# Mutating an antibody against a PucR helix-turn-helix protein

The target is a PucR C-terminal helix-turn-helix domain-containing protein from Chloroflexota.

Target sequence: MSAHGASATATRRKRSNSPAACRPRRRCSSATSAYIRLILNLSDREMLAQFCQTTLGTLLDYDQRQNADLIKTLEAFFNCHGNLSQTAEQLIVHRNTLLYRMNRINEIASIDLDRPETRLALHLALTIRRLLSLS

Starting antibody Fv, numbered sequentially along each chain: VH: EVQLVESGGGLVQPGGSLRLSCAASGYTLNPLAINWVRQAPGKGLEWMGWINTYSGEPIYADSVKGRFTFSLDTSKSTAYLQMNSLRAEDTAVYYCARKDHIKPLDYWGQGTLVTVSS VL: DIQMTQSPSSLSASVGDRVTITCKASQNIFDFLAWYQQKPGKAPKALIYSASNLSSGVPYRFSGSGSGTDFTLTISSLQPEDFATYYCQQSMSAPKTFGQGTKVEIK

Here is the predicted structure of the unmutated complex.
Amino acid sequence: MSAHGASATATRRKRSNSPAACRPRRRCSSATSAYIRLILNLSDREMLAQFCQTTLGTLLDYDQRQNADLIKTLEAFFNCHGNLSQTAEQLIVHRNTLLYRMNRINEIASIDLDRPETRLALHLALTIRRLLSLS
Amino acid sequence: EVQLVESGGGLVQPGGSLRLSCAASGYTLNPLAINWVRQAPGKGLEWMGWINTYSGEPIYADSVKGRFTFSLDTSKSTAYLQMNSLRAEDTAVYYCARKDHIKPLDYWGQGTLVTVSS
Amino acid sequence: DIQMTQSPSSLSASVGDRVTITCKASQNIFDFLAWYQQKPGKAPKALIYSASNLSSGVPYRFSGSGSGTDFTLTISSLQPEDFATYYCQQSMSAPKTFGQGTKVEIK
Repeated sequence: MSAHGASATATRRKRSNSPAACRPRRRCSSATSAYIRLILNLSDREMLAQFCQTTLGTLLDYDQRQNADLIKTLEAFFNCHGNLSQTAEQLIVHRNTLLYRMNRINEIASIDLDRPETRLALHLALTIRRLLSLS
Repeated sequence: EVQLVESGGGLVQPGGSLRLSCAASGYTLNPLAINWVRQAPGKGLEWMGWINTYSGEPIYADSVKGRFTFSLDTSKSTAYLQMNSLRAEDTAVYYCARKDHIKPLDYWGQGTLVTVSS
Repeated sequence: DIQMTQSPSSLSASVGDRVTITCKASQNIFDFLAWYQQKPGKAPKALIYSASNLSSGVPYRFSGSGSGTDFTLTISSLQPEDFATYYCQQSMSAPKTFGQGTKVEIK
């Protein structure tokens, strides 16, 4: 199956004068689901849930206790492929507010989002968490 | 009560190696991160790096990168600092300290002295 | 790397004095700044986090202020137990650098 998740929709029309914006959030594409389903076939659900808790747990706990949106901020960040200006636009916040939140994420989770390995782990954990909640 | 206890300090020759331990009690070792901070005699505090206690991912200051290694043994609630290729300028009191969420380093060990001299 | 510069490097004061210590960051660190107190032969003790929040058990005579690049620790009425060295630390990005310290001595 081809990955058609993009139809949930970066807008198709050209933006001539708009600030750069990410495509709208799309549902999980067929290709993305295939990768995650292959991982589920090789690892049990408990192991995947533990990976999510290990990777995201401190941020989830903080969001719940402080009524914060750090997980949503990370999701937007990855939806926008790490582009801070587009992430700020999608979240409808000033760039400085986004920079503050990104540094708060680093502090709370004791991570460095500039490291590729960290980005991969977080992005995978967010994707797995969403898949596990659907199944 | 949360307590951190460093151990393993002592006298070592230049070029030698030493392993420091940071044992945690009163909780499991997984708050967020264990930071290593050192203080040369009569000098200020120097942040050396941390290890994330959930992922085991370390971050090092440039001054120690390549020579020092952080690690964890979560079954023993202990963090380790392996120091290799020691130099006279590594002489310091070495602290481990815990970070919790947005709070600063709120629990510190008593420190352990490492002296590097011939 | 973010450099943290404290002023003054030392000061002499009497019990009851108001003491102000400043810390400047080489770039914007928002409010990602902590203050520590260290007495001779002891580990540092956290006083302030996020620039202005008192850590648990810290007396109200301690206060922190500032954001961006300029930060201040104030002791409103110095007590005998407050003679110590004070450090700021930025917590925004690695390396999590400390200032060089400010020694507060009895006059």

All structures and outcomes here come from comparing computed models, and none has been measured.

## Trial 1: heavy Lys99→Arg

Heavy Lys99, in CDR-H3, rests against target Glu107 and hydrogen-bonds to its backbone. Is the Lys99→Arg variant predicted to bind less well than the starting design?

Yes, far less well. The model finds no reliable placement for the antibody, so there are no new contacts to interpret. Arginine keeps the positive charge, which suggests that its larger, flatter tip is the difficulty.

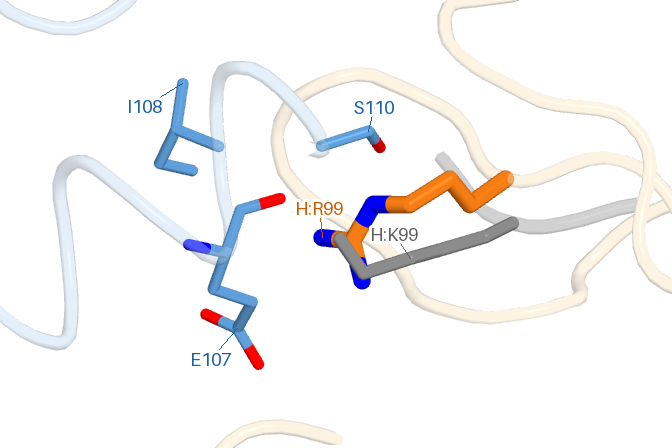
Heavy Lys99→Arg beside target Glu107, Ile108 and Ser110, with the old side chain gray, the new one orange and the target's residues blue. Here and below, any dashes link polar atoms that lie close in one sampled model; some don't hold up in repeat predictions, and the text doesn't count them.

## Trial 2: heavy Ile59→Ser / light Phe30→Leu

Heavy Ile59 in CDR-H2 lies against target Arg115, and light Phe30 in CDR-L1 against target Leu99 and Tyr100. Is tighter or looser binding expected after Ile59→Ser / Phe30→Leu?

Much looser, and the modelled arrangement becomes uncertain. Both mutations reduce hydrophobic surface, a plausible cause, but their effects cannot be separated.

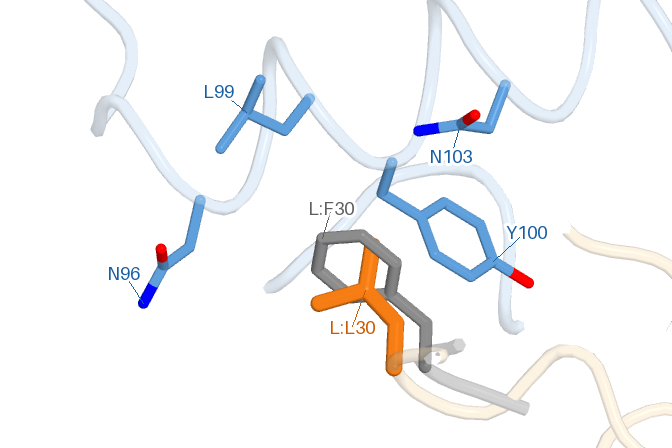
Light Phe30→Leu with target Asn96, Leu99, Tyr100 and Asn103.

## Trial 3: heavy Glu57→Gln / light Asp31→Tyr

Heavy Glu57 in CDR-H2 forms a salt bridge with target Arg115 and a hydrogen bond with target Thr118. Light Asp31 in CDR-L1 does the same with target Arg104 and Tyr100, respectively. Does Glu57→Gln / Asp31→Tyr reduce predicted binding?

Yes, sharply, and no dependable structure of the complex emerges. Each mutation takes a negative charge away from a target arginine, so either or both could be responsible.

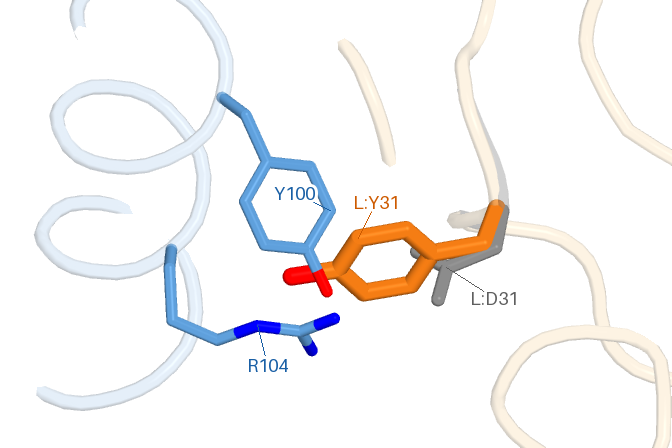
Light Asp31→Tyr, overlaid on the earlier design's pose, with target Tyr100 and Arg104.

## Trial 4: heavy His101→Asn

Heavy His101 in CDR-H3 leans on target Arg65 and hydrogen-bonds to it. Is His101→Asn predicted to strengthen or weaken binding?

It is predicted to weaken it. Asparagine loses those contacts and only grazes target Thr58, Asp61, Glu107 and Ile108. It may leave a polar group in the interface without a good partner.

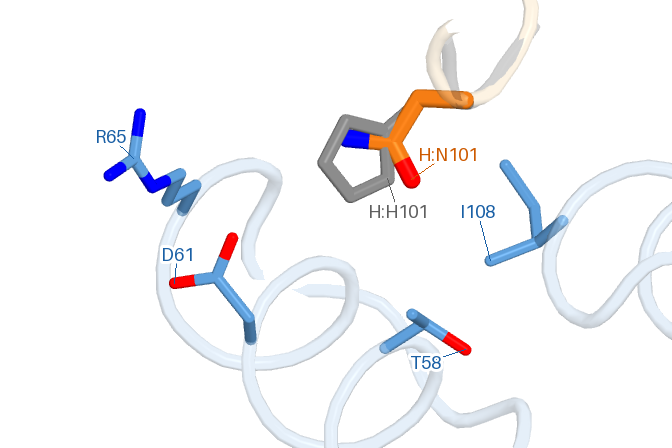
Heavy His101→Asn with target Thr58, Asp61, Arg65 and Ile108.

## Trial 5: heavy His101→Gly

The running best is still the starting design, with heavy His101 against target Arg65. Is the His101→Gly variant computed to be worse at binding?

No, it is far better in the model, and becomes the running best. Glycine only brushes target Glu107 and Ile108. Nearby, heavy Lys99 trades its hydrogen bond to the backbone of target Glu107 for a salt bridge, and heavy Ile102 draws away from target Ile108.

Since asparagine is also smaller than histidine and fares worse, shrinking alone is not enough. The loop may benefit from having no side chain here, or from backbone angles that glycine adopts easily.

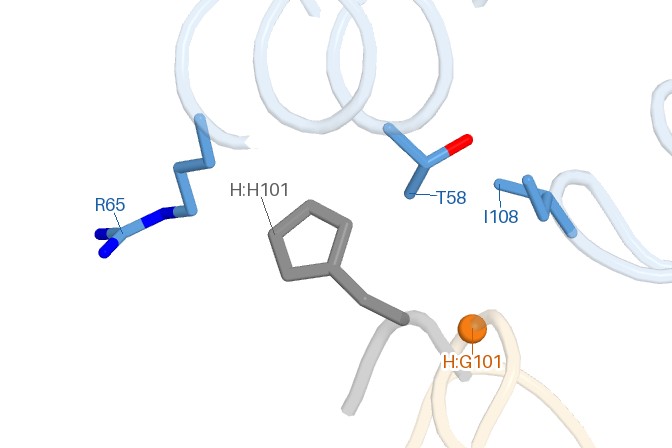
Heavy His101→Gly with target Thr58, Arg65 and Ile108.

## Trial 6: heavy Gly101→Ser / light Ser93→Asn

Heavy Gly101 just reaches target Glu107 and Ile108, while light Ser93 in CDR-L3 has no consistent partner on the target. Is the Gly101→Ser / Ser93→Asn variant expected to bind less well than the running best?

Yes, much less well. Heavy Ser101 skims target Tyr62, Glu107 and Ile108, and light Asn93 hardly meets target Asn103. The result fits a preference for glycine in the heavy loop, although the light mutation may contribute.

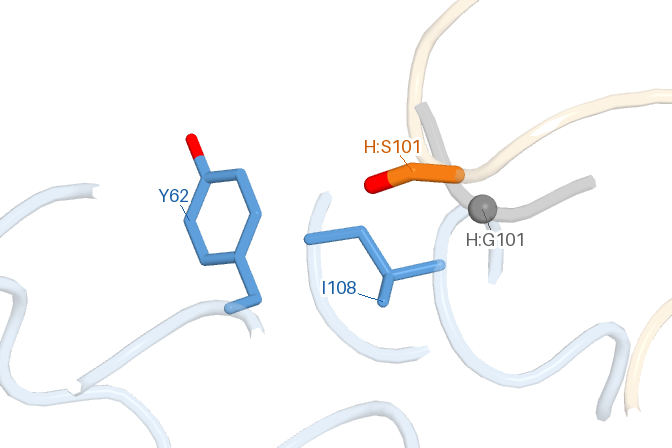
Heavy Gly101→Ser with target Tyr62 and Ile108.

## Trial 7: light Ala94→Lys

Light Ala94 in CDR-L3 makes no lasting contact with the target. Is modelled binding tighter or looser after Ala94→Lys?

Tighter, and the mutation joins heavy Gly101 in the running best. Lysine forms a salt bridge with Asp112 in a target loop. Heavy Ile102 also regains target Ile108, while heavy Lys99 loses its salt bridge. The likely benefit is that a long, positive side chain reaches an acid that alanine cannot engage.

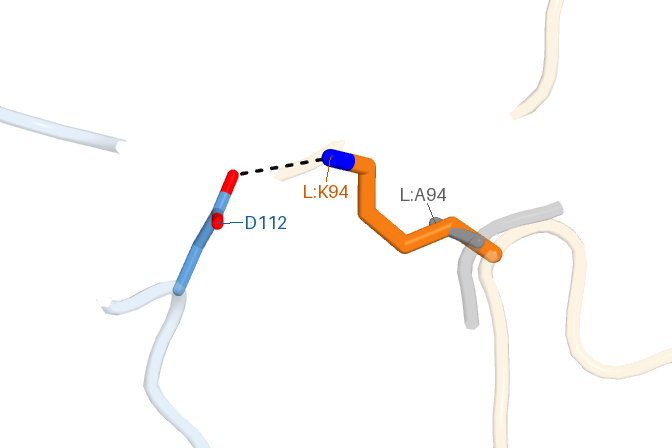
Light Ala94→Lys with target Asp112.

## Trial 8: heavy Ile102→Ser

Heavy Ile102 in CDR-H3 nestles among Tyr62, Arg104 and Ile108 on the target's helices. Does Ile102→Ser reduce predicted binding?

Yes, it reduces it. Serine makes only glancing contact with these residues and target Glu107, and heavy Trp50 loses its packing against target Ile111. This patch probably needs a hydrophobic side chain large enough to fill it.

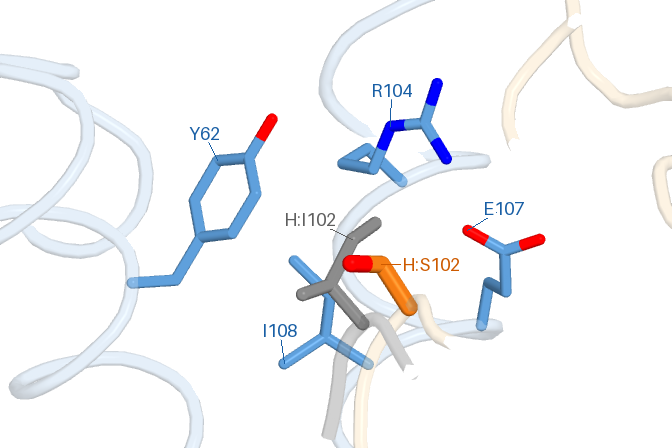
Heavy Ile102→Ser with target Tyr62, Arg104, Glu107 and Ile108.

## Trial 9: light Asp31→Glu

Light Asp31 sits against target Tyr100, hydrogen-bonds to it and forms a salt bridge with target Arg104. Is Asp31→Glu predicted to strengthen or weaken binding?

It is predicted to weaken it greatly. Glutamate keeps the contacts with target Tyr100, but target Arg104 loses both the salt bridge and its packing with heavy Ile102. The charge is unchanged, so the extra methylene probably misplaces the carboxylate that holds this arginine in position.

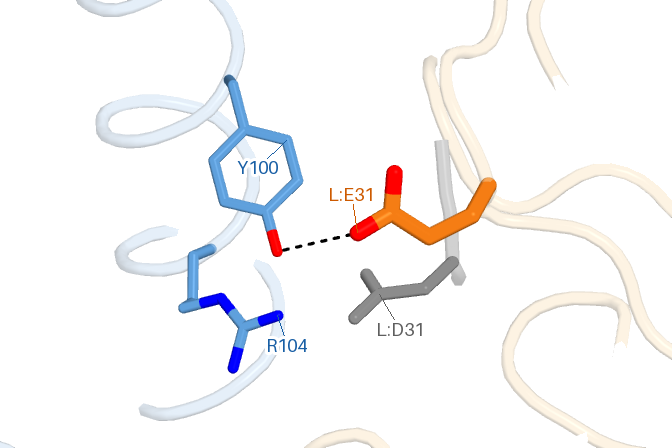
Light Asp31→Glu with target Tyr100 and Arg104.

## Trial 10: heavy Tyr54→Asn

Heavy Tyr54 in CDR-H2 lies against target Thr54. Is the Tyr54→Asn variant expected to be worse at binding than the running best?

No, it is about equivalent, and tyrosine stays. Asparagine still contacts target Thr54, while heavy Lys99 regains its salt bridge with target Glu107 and heavy Ile102 slips off target Ile108. The aromatic ring appears dispensable in this design.

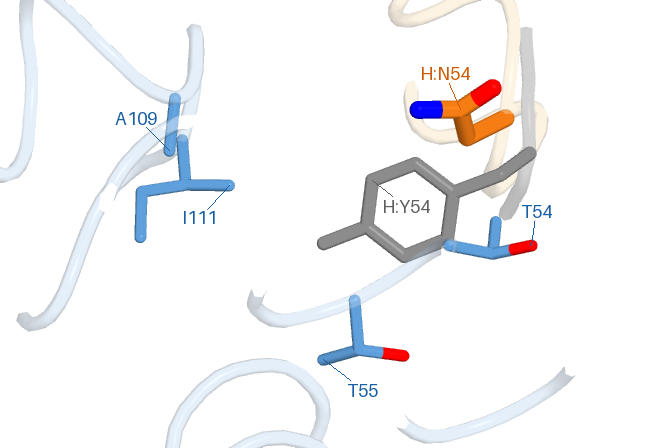
Heavy Tyr54→Asn with target Thr54, Thr55, Ala109 and Ile111.

## Trial 11: heavy Ala33→Gly

Heavy Ala33 in CDR-H1 has only faint contact with target Ser110. Is the Ala33→Gly variant predicted to bind less well than the running best?

Yes, far less well. Glycine makes no regular contact with the target, and heavy Lys99 recovers its hydrogen bond to the backbone of target Glu107. These contacts do not explain so large a loss. Alanine's methyl group may help keep the antibody's own loops in shape.

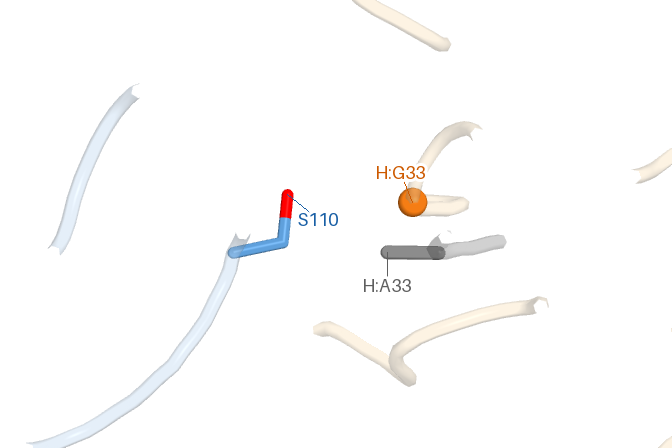
Heavy Ala33→Gly with target Ser110.

## Trial 12: light Ser50→Tyr

Light Ser50 in CDR-L2 only just reaches target Arg104. Is computed binding tighter or looser after Ser50→Tyr?

Much looser. Tyrosine presses against target Arg104 and hydrogen-bonds to target Glu107, which also gains a salt bridge with heavy Lys99. However, heavy Ile102 loses its hold on target Arg104. The bulky ring may disturb an arrangement worth more than the contacts it adds.

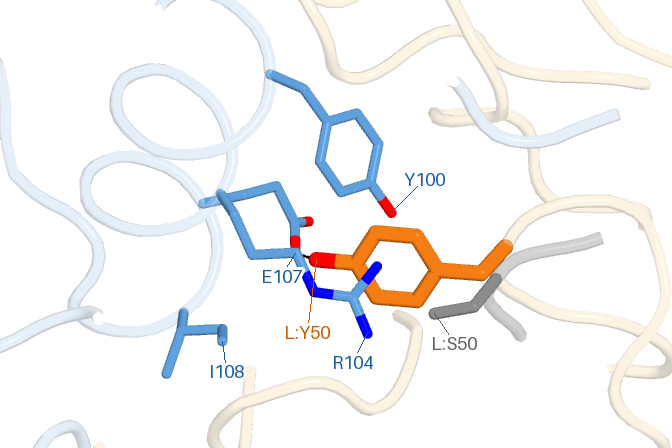
Light Ser50→Tyr with target Tyr100, Arg104, Glu107 and Ile108.

## Trial 13: heavy Leu32→Pro

Heavy Leu32 in CDR-H1 rests on target Thr58 and Ala109. Does Leu32→Pro reduce predicted binding?

No, predicted binding holds, and the running best keeps leucine. Proline only brushes target Thr58, Ala109 and Ser110. Leucine's packing may be worth little, or proline's rigidity may make up for its loss.

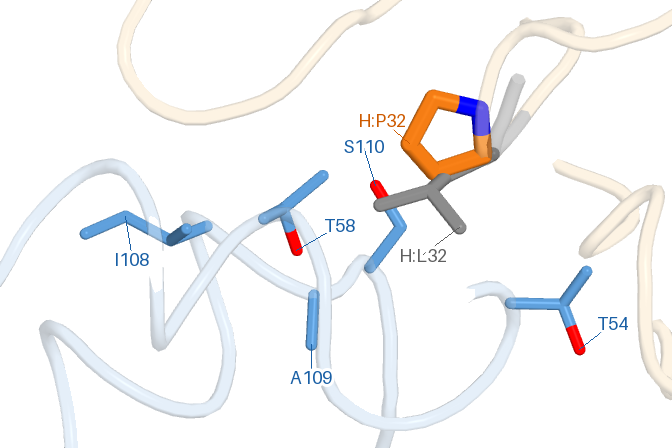
Heavy Leu32→Pro with target Thr54, Thr58, Ile108, Ala109 and Ser110.

## Trial 14: heavy Lys99→Arg / light Asn28→Tyr

In the running best, heavy Lys99 merely grazes target Glu107 and Ser110, and light Asn28 in CDR-L1 skims target Ala3 and His4. Is Lys99→Arg / Asn28→Tyr predicted to strengthen or weaken binding?

It is predicted to weaken it. The arginine lies against target Glu107 without forming a salt bridge, and the tyrosine finds no stable partner. A poor fit for arginine would agree with trial 1, but the light mutation's share is unknown.

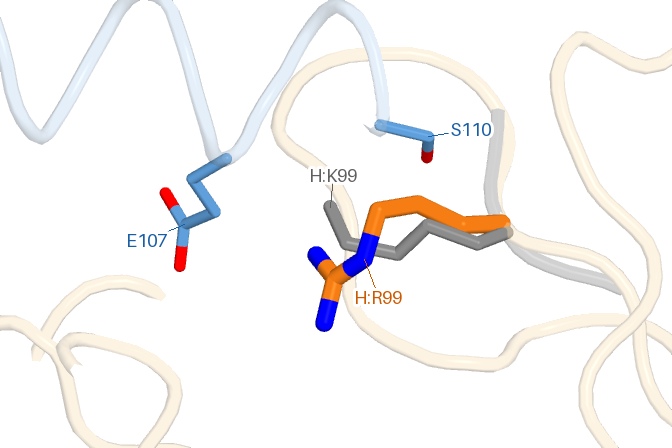
Heavy Lys99→Arg with target Glu107 and Ser110.

## Trial 15: heavy Ser55→Leu / light Phe30→Trp

Heavy Ser55 in CDR-H2 has no persistent target contact, and light Phe30 now rests only on target Tyr100. Is the Ser55→Leu / Phe30→Trp variant expected to be worse at binding than the running best?

No, it is expected to be better, and both mutations are carried forward. Leucine meets target Ala121, while tryptophan spreads across target Asn96, Leu99 and Tyr100. Heavy Tyr54 also replaces heavy Asn52 in hydrogen-bonding to the backbone of target Ala109. Broader nonpolar contact with the target's helices probably helps, though neither mutation can be credited alone.

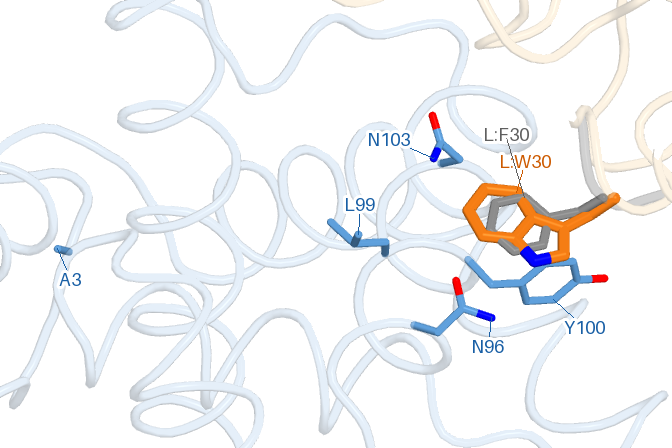
Light Phe30→Trp with target Ala3, Asn96, Leu99, Tyr100 and Asn103.

## Trial 16: light Phe32→Ala

Light Phe32 in CDR-L1 lies along a target helix, touching its Tyr100, Asn103, Arg104 and Glu107. Is the Phe32→Ala variant predicted to bind less well than the running best?

Yes, far less well. Alanine keeps only a trace of contact with target Asn103. Light Ser91 loses its hydrogen bond to target Glu107, light Trp30 leaves target Leu99, and heavy Ile102 leaves target Tyr62. Meanwhile, heavy Ile59 settles against target Asp112 and Arg115, and heavy Glu57 nears the like-charged target Glu117. Such widespread changes suggest that the ring helps seat the whole antibody.

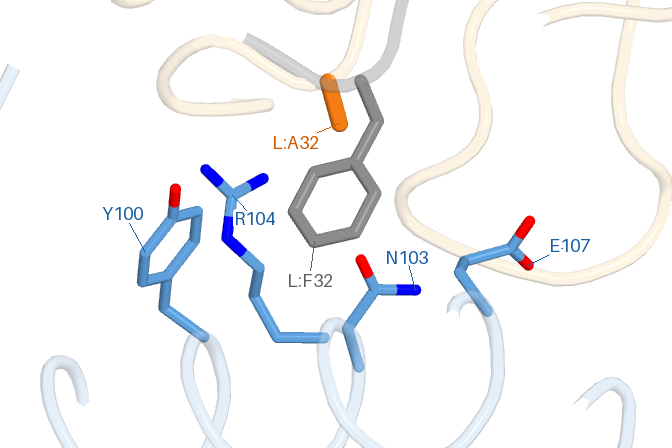
Light Phe32→Ala with target Tyr100, Asn103, Arg104 and Glu107.

## Which design comes out best?

The best design carries heavy Ser55→Leu / His101→Gly and light Phe30→Trp / Ala94→Lys. It is predicted to bind far better than the starting design, and its interface is modelled with confidence.

Its sequence: VH: EVQLVESGGGLVQPGGSLRLSCAASGYTLNPLAINWVRQAPGKGLEWMGWINTYLGEPIYADSVKGRFTFSLDTSKSTAYLQMNSLRAEDTAVYYCARKDGIKPLDYWGQGTLVTVSS VL: DIQMTQSPSSLSASVGDRVTITCKASQNIWDFLAWYQQKPGKAPKALIYSASNLSSGVPYRFSGSGSGTDFTLTISSLQPEDFATYYCQQSMSKPKTFGQGTKVEIK

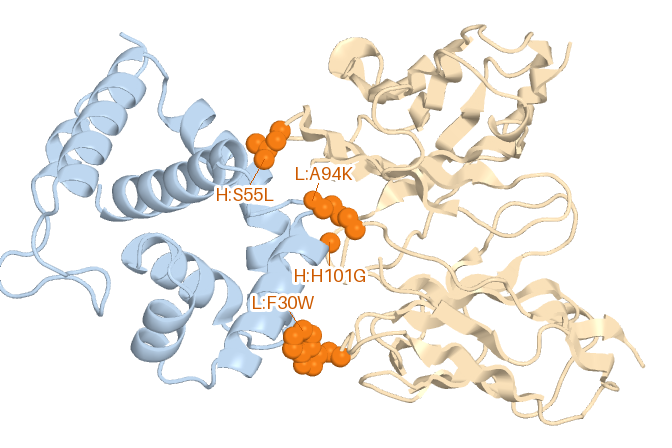
The whole final complex, with the target pale blue, the antibody pale orange and the side chains that differ from the start as orange spheres.

## What does this target want from a binder?

Along the target's helical surface from Tyr100 to Ile108, the predictions favor an aromatic ring at light 32, a substantial hydrophobic side chain at heavy 102 and the short acid aspartate at light 31. All meet target Arg104. They also favor glycine at heavy 101 and alanine at heavy 33, perhaps for loop shape.

At the adjoining target loop, the predictions favor complementary charge: light Lys94 for target Asp112 and, less certainly, heavy Glu57 for target Arg115. Heavy Trp50 and Asn52 hydrogen-bond to this loop's backbone, but no trial tests them. Heavy Leu55 and light Trp30 are favored as a pair, while heavy 32 and heavy 54 each tolerate the replacement tried.

The predictions argue against arginine at heavy 99, a bulky ring at light 50, a longer acid at light 31, and small side chains at light 32 or heavy 102. Keeping a charge or adding contacts does not appear to be enough when the fit around target Arg104 is disturbed.